# Side-chain substitutions in a minibinder against a Coriobacteriia phosphoesterase

The target is a phosphoesterase from Coriobacteriia, possibly a single domain of it.

Target sequence: MLVGLVSDTHGTLPSGVARVFSRCQRILHAGDVGSLEVLRELESIAPADAVAGNMDGALTGVLDELLRVTLAGANVIVAHRLEEALRAHRASPADVLVVGHTHVPMVERREGVLVVNPGSVSRPRSAAGATVGVLEIAARGAIARIVAV

Starting binder: MTLRVYRKSSKSSEWEYFLSVEVRSDSFEDIVFFVFFAILIFGNDDDFDDDDDDGEFDNYKIEPVQ

Folding the sequences together gives this model.
Amino acid sequence: MLVGLVSDTHGTLPSGVARVFSRCQRILHAGDVGSLEVLRELESIAPADAVAGNMDGALTGVLDELLRVTLAGANVIVAHRLEEALRAHRASPADVLVVGHTHVPMVERREGVLVVNPGSVSRPRSAAGATVGVLEIAARGAIARIVAV
Amino acid sequence: MTLRVYRKSSKSSEWEYFLSVEVRSDSFEDIVFFVFFAILIFGNDDDFDDDDDDGEFDNYKIEPVQ
Repeated sequence: MLVGLVSDTHGTLPSGVARVFSRCQRILHAGDVGSLEVLRELESIAPADAVAGNMDGALTGVLDELLRVTLAGANVIVAHRLEEALRAHRASPADVLVVGHTHVPMVERREGVLVVNPGSVSRPRSAAGATVGVLEIAARGAIARIVAV
Repeated sequence: MTLRVYRKSSKSSEWEYFLSVEVRSDSFEDIVFFVFFAILIFGNDDDFDDDDDDGEFDNYKIEPVQ
């Protein structure tokens, strides 16, 4: 299953995201969405789920702070901050953690689990610039890539 | 097991990070499958390009994480 990963949009979604996510079957947003318009734009590409970030105060009644989903037989936790995702993982282990907040893309293993941060599309803090993630996920493994947009 | 895959473009002599593969088994067959599948799906799939693809599969390097 091909999954689009995006975070820290802060109310805008670059046009390149739709092209990168064109073959994705699902989209996960790791918070700091900024506006419901971003979610509507993502939903026009594929079914999208989002968590609230620290800057989403106006959306907290609409968005959960943490999501657990099962995709292609793998358990995925989505949370805005890495510490929250790791805490949830310790309580009930997952196969992949999707996080945001730092605006810096990351694909690393932490506490025995794959962690993916797609970076930020609007306010990047890395030399890679605006980025998203693409995750091919299955029960026996996953492939994670960071893509410039 | 987590593997980092690097690639070297036909225009550059430098290795760049391409993607990571997580395999939840120690099976050599699963490792080969996921690495091959990653290169097949993503190796020539840049949305902006008409890049040459000659020898792209020959320009990959795989490193275990940790």

All structures and binding outcomes here are computer predictions, not measurements.

## S20V and V23G

With S20V and V23G, both in the binder's second strand, predicted affinity is lower than for the starting design. Neither version settles into a reliable position on the target, so contacts cannot explain the decline. The start remains the working design.

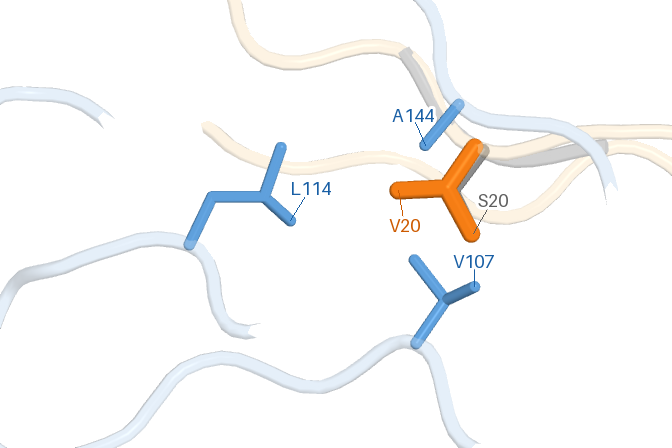
S20V near target Val107, Leu114 and Ala144, with the old side chain gray, the new one orange and target residues blue. Throughout, dashed lines are the polar contacts of just the one model drawn; the description keeps to bonds found in a majority of the models.

## R24L and D45M

The variant carrying R24L and D45M is predicted to be affinity-lowering. Two charged loop residues become hydrophobic, but the binder's placement stays uncertain and offers no explanation. Neither substitution is kept.

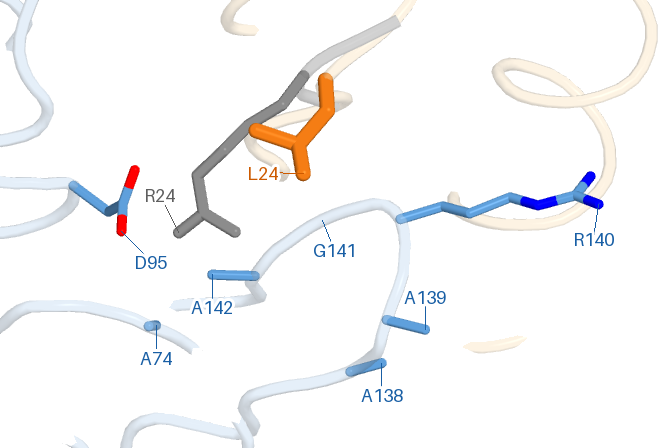
R24L with target Asp95, Ala139 and Arg140.

## F18L, D30I and F34L

When F18L, D30I and F34L are modeled, the complex is destabilized. Aliphatic side chains in the second strand and the helix still yield no dependable docking, and the working design is unchanged.

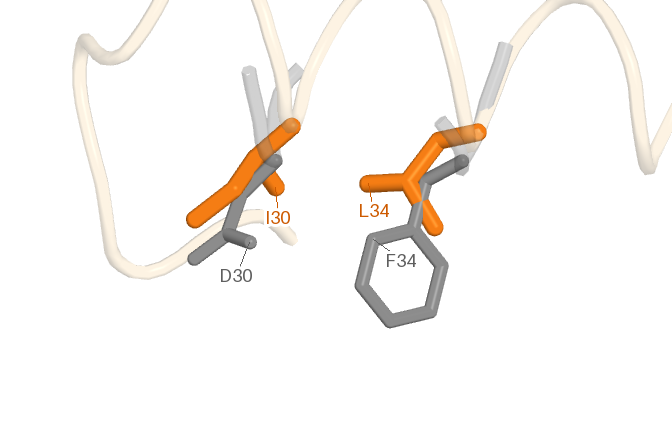
F34L and D30I, with the old binder laid onto the new pose and no target residue close enough to draw.

## F37R and D47A

F37R and D47A are made together, and the predicted outcome is a large improvement. The binder now docks convincingly. In its helix, Arg37 forms a salt bridge with target Glu136 and rests against target Ile143, while loop residue Ala47 makes a backbone hydrogen bond to target Arg19.

Arginine plausibly suits this spot because its hydrocarbon stem can cover the isoleucine while its tip meets the acid. Removing Asp47 may matter as much, since the two effects are not separated. Both substitutions enter the working design.

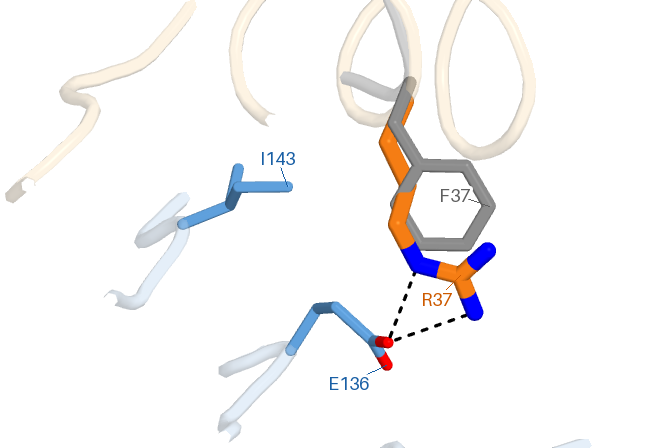
F37R with target Glu136 and Ile143.

## E22L and F34M

Adding E22L and F34M gives a higher predicted affinity than that of the working design. Binder strand position 22 gives up a salt bridge to target Arg109 and contact with Leu114. The leucine lies against target Asp95 and Ala142 instead, keeping the backbone hydrogen bond to Ala142.

In the helix, Met34 retains the phenylalanine's contacts with target Ala138, Arg140, Gly141 and Ile143, and also reaches Ala142. A flexible side chain may follow this surface better than a rigid ring. The pair is carried forward.

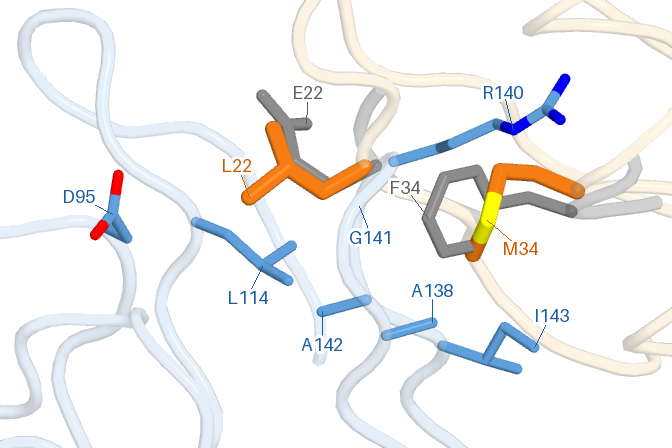
F34M and E22L with target Asp95, Leu114, Ala142 and Ile143.

## L19Q, V21I and R37L

The combination of L19Q, V21I and R37L is predicted to be strongly affinity-lowering. The new strand residues keep their neighbors: both touch target Ile143, and Gln19 still meets target Arg145. Binder Leu37 also reaches Ile143 but loses the Glu136 salt bridge and the Ala138 contact. The missing charge pair is the likeliest cause, although a polar glutamine beside Ile143 could contribute. The working design stands.

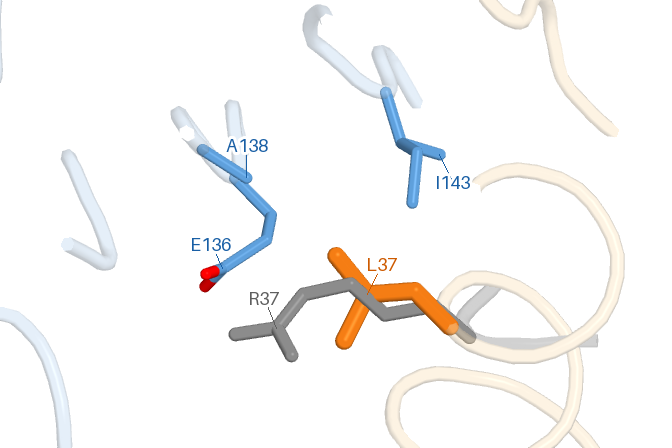
R37L with target Glu136, Ala138 and Ile143.

## Y17F, D49G and D50I

Modeling Y17F, D49G and D50I destabilizes the complex. Binder strand position 17 loses its faint contact with target Val107 and Ala144. In the loop, Gly49 gives up the salt bridge to target Arg145, while Ile50 gains packing against target Val147. Binder Asp45 switches from target Arg23 to Arg145, and Ala47 loses its hydrogen bond. The added hydrophobic contact apparently does not repay this disturbance, and the set is dropped.

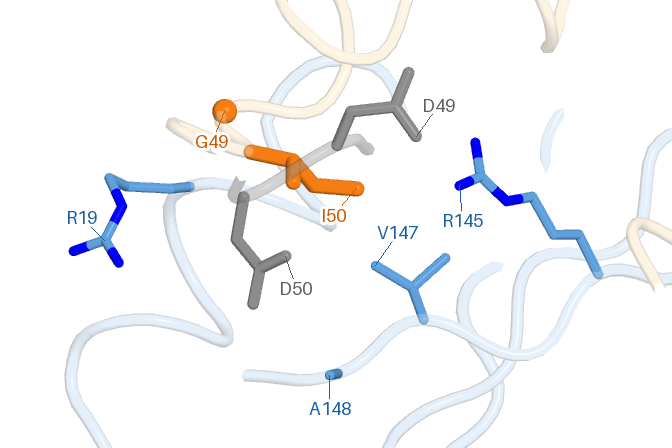
D50I and D49G with target Arg19, Arg145, Val147 and Ala148.

## R24K and F42Y

The binder next receives R24K and F42Y, and predicted binding declines sharply. Lys24 keeps the loop's hydrogen bonds to target Ala139 and Arg140, but loses the arginine's salt bridge to Asp95 and hydrogen bond to the Gly73 backbone. In the helix, Tyr42 hydrogen-bonds to target Glu136 but no longer packs against it or Val134, and its backbone bond to Arg145 disappears.

Lysine lacks arginine's broad hydrogen-bonding head, and tyrosine brings a hydroxyl into a partly nonpolar patch. Either could be costly, and neither is kept.

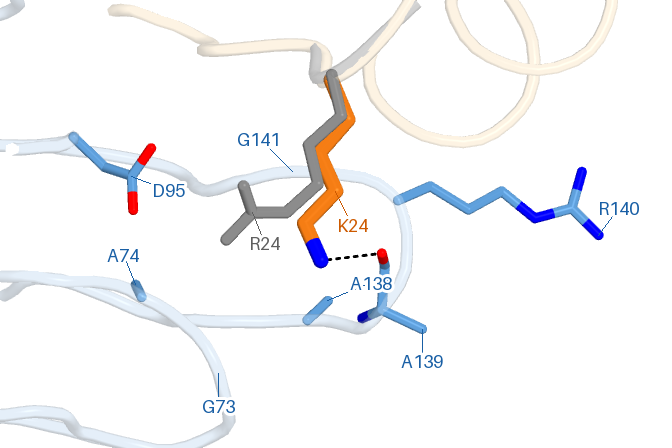
R24K with target Gly73, Asp95, Ala139 and Arg140.

## D30S and V65Q

D30S with V65Q lowers predicted affinity relative to the working design. Binder helix position 30 trades a salt bridge with target Arg140 for a neutral hydrogen bond. Near the binder's C-terminus, Gln65 packs against target Glu108 and Arg109, where valine only brushed Arg109. The lost charge pairing probably outweighs that gain, and both substitutions are set aside.

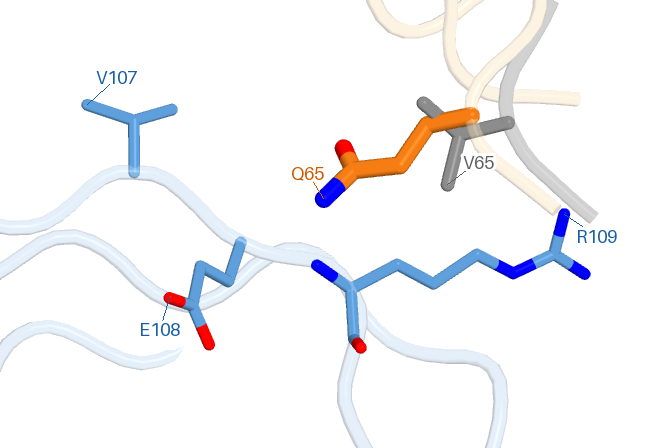
V65Q with target Val107, Glu108 and Arg109.

## F18V and R24Q

The F18V and R24Q variant is predicted to be strongly affinity-lowering. Its position on the target becomes uncertain, so no new contacts can be trusted. Binder Phe18 had rested against target Arg145, and Arg24 had tied together target Gly73, Asp95, Ala139 and Arg140. Removing the ring and the charge may weaken separate anchors at once. The working design retains both residues.

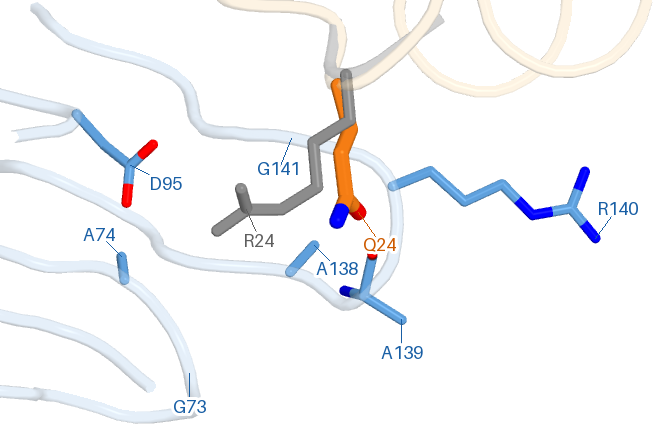
R24Q with target Gly73, Asp95, Ala139 and Arg140.

## S12T, S20A and D49R

When S12T, S20A and D49R are modeled, the complex is stabilized. Binder loop position 12 stays out of the interface, and strand residue Ala20 preserves the backbone pairing with target Ala144. Arg49 replaces the aspartate's salt bridge to target Arg145 with a backbone hydrogen bond to target Arg19.

Binder Ala47 and Phe48 now pack on target Arg23, and Phe18 gains the backbone bond to Arg145 that Phe42 loses. Binder Leu22 and Arg24 lose contact with target Asp95 and Gly73, respectively. The benefit may come from a better-seated loop, though no single substitution can be credited. All three join the working design.

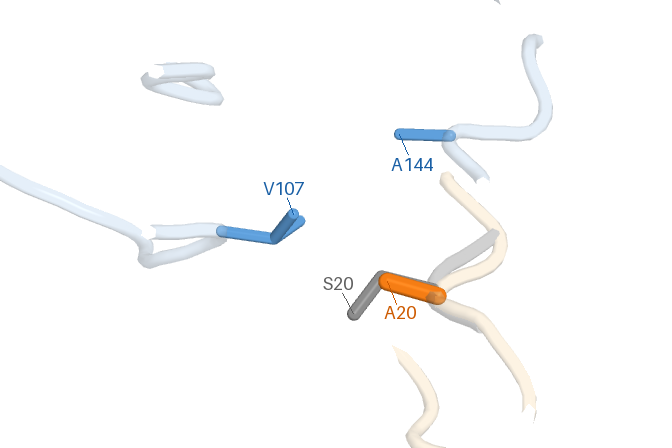
S20A with target Val107 and Ala144.

## F18M, F33W and F42Y

F18M, F33W and F42Y are introduced together, and the prediction is a steep decline. Binder Met18 loses the ring's hold on target Arg145. In the helix, Trp33 adds target Ala138 to its Arg140 contact, while Tyr42 again hydrogen-bonds to Glu136 and leaves Val134, this time along with Leu2. Binder Arg24 also loses its Asp95 salt bridge.

Both tyrosine variants suggest that position 42 is better suited to nonpolar packing, although neither tests it alone. The set is discarded.

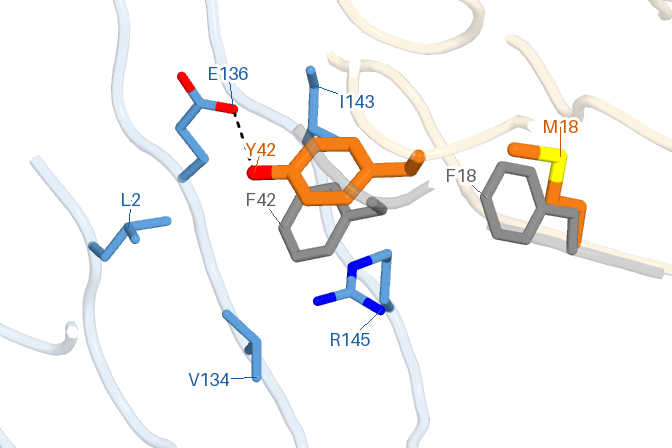
F42Y and F18M with target Leu2, Val134, Glu136, Ile143 and Arg145.

## F18L and S27D

With F18L and S27D, predicted affinity is far below that of the working design. Binder Leu18 still touches target Arg145 but loses the backbone hydrogen bond, which returns to Phe42. Binder Phe42 leaves target Leu2, and Ala47 and Phe48 leave target Arg23.

Loop position 27 has no steady target contact before or after. That points toward position 18, where a flat ring may suit arginine better than leucine does, though an indirect effect of Asp27 remains possible. Neither is adopted.

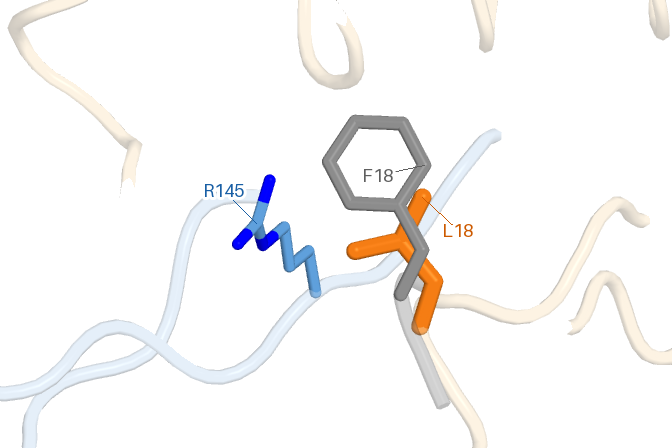
F18L with target Arg145.

## L22V and R49G

Modeling L22V with R49G marks the pair as affinity-lowering. Binder Val22 keeps the leucine's partners, target Leu114 and Ala142, but Gly49 loses the hydrogen bond to target Arg19 and only grazes it. Binder Phe18 loses its backbone bond and Ala47 its packing on target Arg23. Glycine may loosen the loop, which would also fit the earlier Gly49 variant. The working design is unchanged.

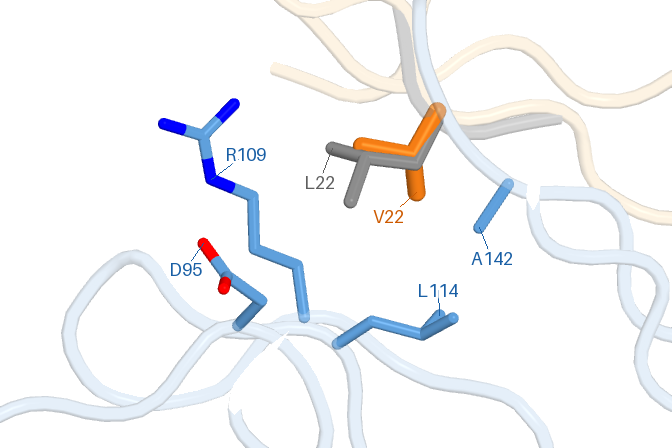
L22V with target Leu114 and Ala142.

## F48Y and R49W

When F48Y and R49W are modeled, the complex is greatly destabilized. Binder Phe48 had packed against target Val20, Arg23 and Val134 and made a backbone bond to Arg145, while Arg49 had bonded to target Arg19. Neither replacement holds a steady contact. The hydroxyl or the bulky indole may keep the loop from seating, and a new salt bridge from binder Glu29 to target Arg140 does not compensate. Both are dropped.

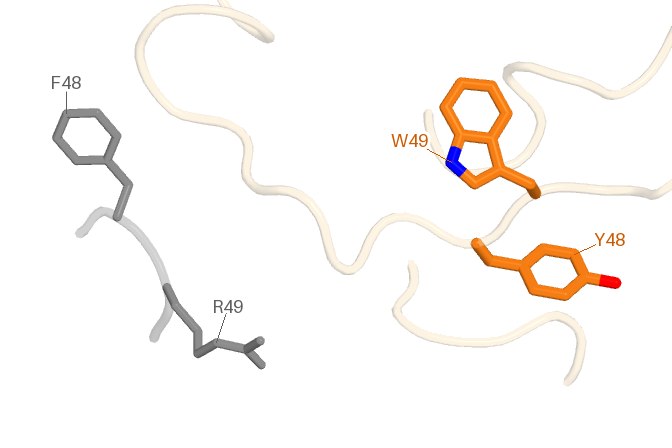
F48Y and R49W, with the old binder laid onto the new pose and no target residue close enough to draw.

## E29M, A47D and Q66H

The next substitutions are E29M, A47D and Q66H, and predicted binding falls markedly. Binder helix position 29 still only skims target Arg140, and terminal position 66 stays clear of the target. Asp47, the starting residue, loses alanine's backbone bond to target Arg19 and packing on Arg23. Binder Asp50 also releases target Arg145 and Ala148. Despite the nearby arginines, aspartate seems a poor fit at this close approach. The working design keeps its residues.

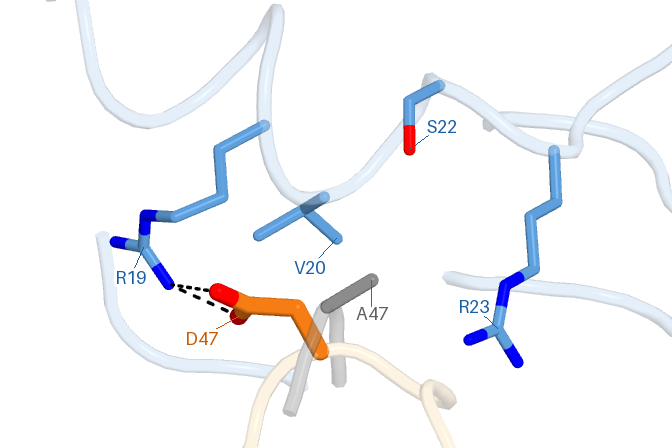
A47D with target Arg19, Val20, Ser22 and Arg23.

## D45W, A47Q and D51E

Predicted affinity is much lower with D45W, A47Q and D51E, all in the same binder loop. Trp45 trades the salt bridge to target Arg23 for packing on Leu2, Arg23 and Val134. Gln47 makes no steady contact, and Glu51 loses the aspartate's salt bridge to target Arg19, backbone pairing with Ala148 and packing on Val149. Keeping the charge at 51 does not preserve these contacts, perhaps because the larger side chains displace the loop. None is retained.

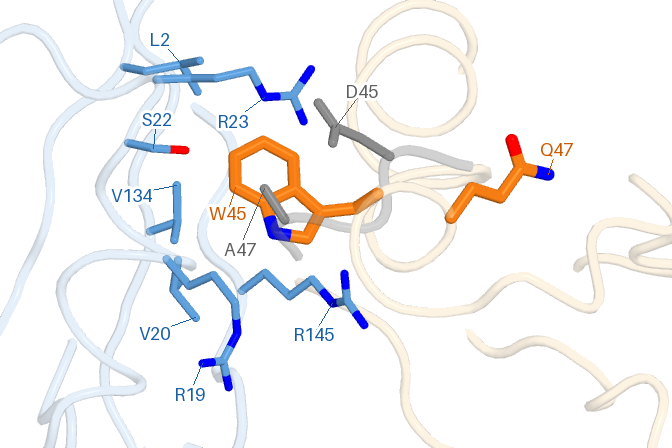
D45W and A47Q with target Leu2, Arg19, Arg23 and Val134.

## R24N and A47P

The variant with R24N and A47P is predicted to be strongly affinity-lowering. Binder Asn24 keeps the hydrogen bonds to target Ala139 and Arg140 but, short and neutral, loses the Asp95 salt bridge. Pro47 still packs on target Arg23 but loses the bond to Arg19, possibly because its ring constrains the backbone. Binder Asp45 also loses its salt bridge. Neither substitution is carried forward.

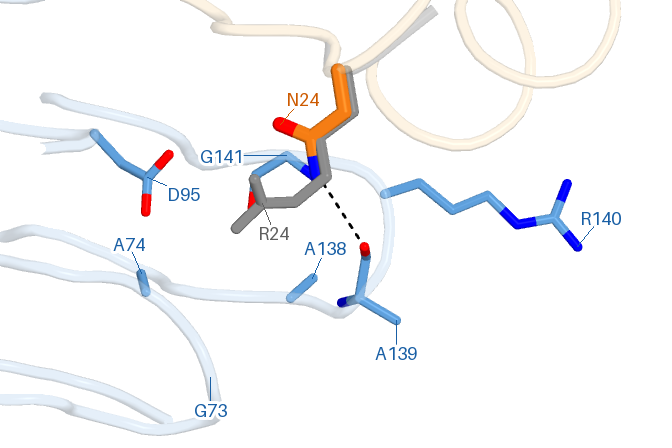
R24N with target Asp95, Ala139 and Arg140.

## The resulting design

The best design carries S12T, S20A, E22L, F34M, F37R, D47A and D49R. It has a confidently modeled interface and is predicted to bind far better than the start.

Final binder: MTLRVYRKSSKTSEWEYFLAVLVRSDSFEDIVFMVFRAILIFGNDDAFRDDDDDGEFDNYKIEPVQ

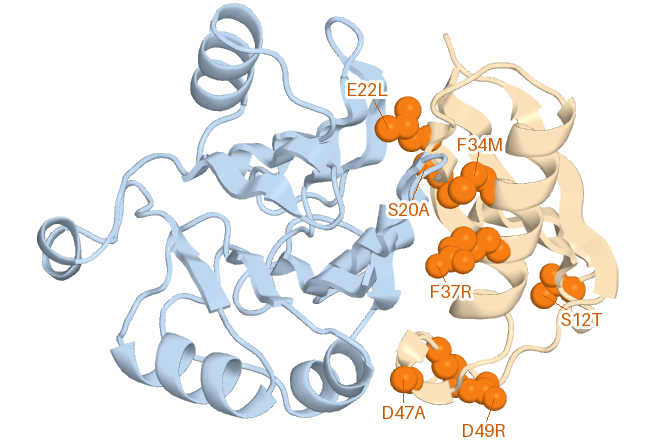
The whole final complex, with the target pale blue, the binder pale orange and side chains that differ from the start as orange spheres.

## What the predictions favor

Because substitutions came in groups, these preferences are inferences. The predictions favor a binder strand that pairs with the target's C-terminal strand, through the backbones of binder Ala20 and Leu22 to target Ala144 and Ala142. Nonpolar binder residues Leu19, Val21, Met34, Ala38 and Phe42 surround target Ile143.

Charge pairs flank this core. Binder positions 24 and 37 favor arginine, facing target Asp95 and Glu136. Aspartates at binder positions 30, 45, 50 and 51 meet target Arg140, Arg23, Arg145 and Arg19, respectively.

Phenylalanine is favored at binder position 18 against target Arg145, at 42 against Leu2 and Val134, and at 48 against Val20, Arg23 and Val134. Position 47 favors a small alanine, whose backbone bonds to target Arg19, as does that of binder Arg49.

The predictions argue against replacing either anchoring arginine, even with lysine at 24. They also disfavor losing the ring at 18, tyrosine at 42 or 48, aspartate, glutamine or proline at 47, and glycine or tryptophan at 49. Added packing does not appear to repay the loss of these salt bridges and backbone hydrogen bonds.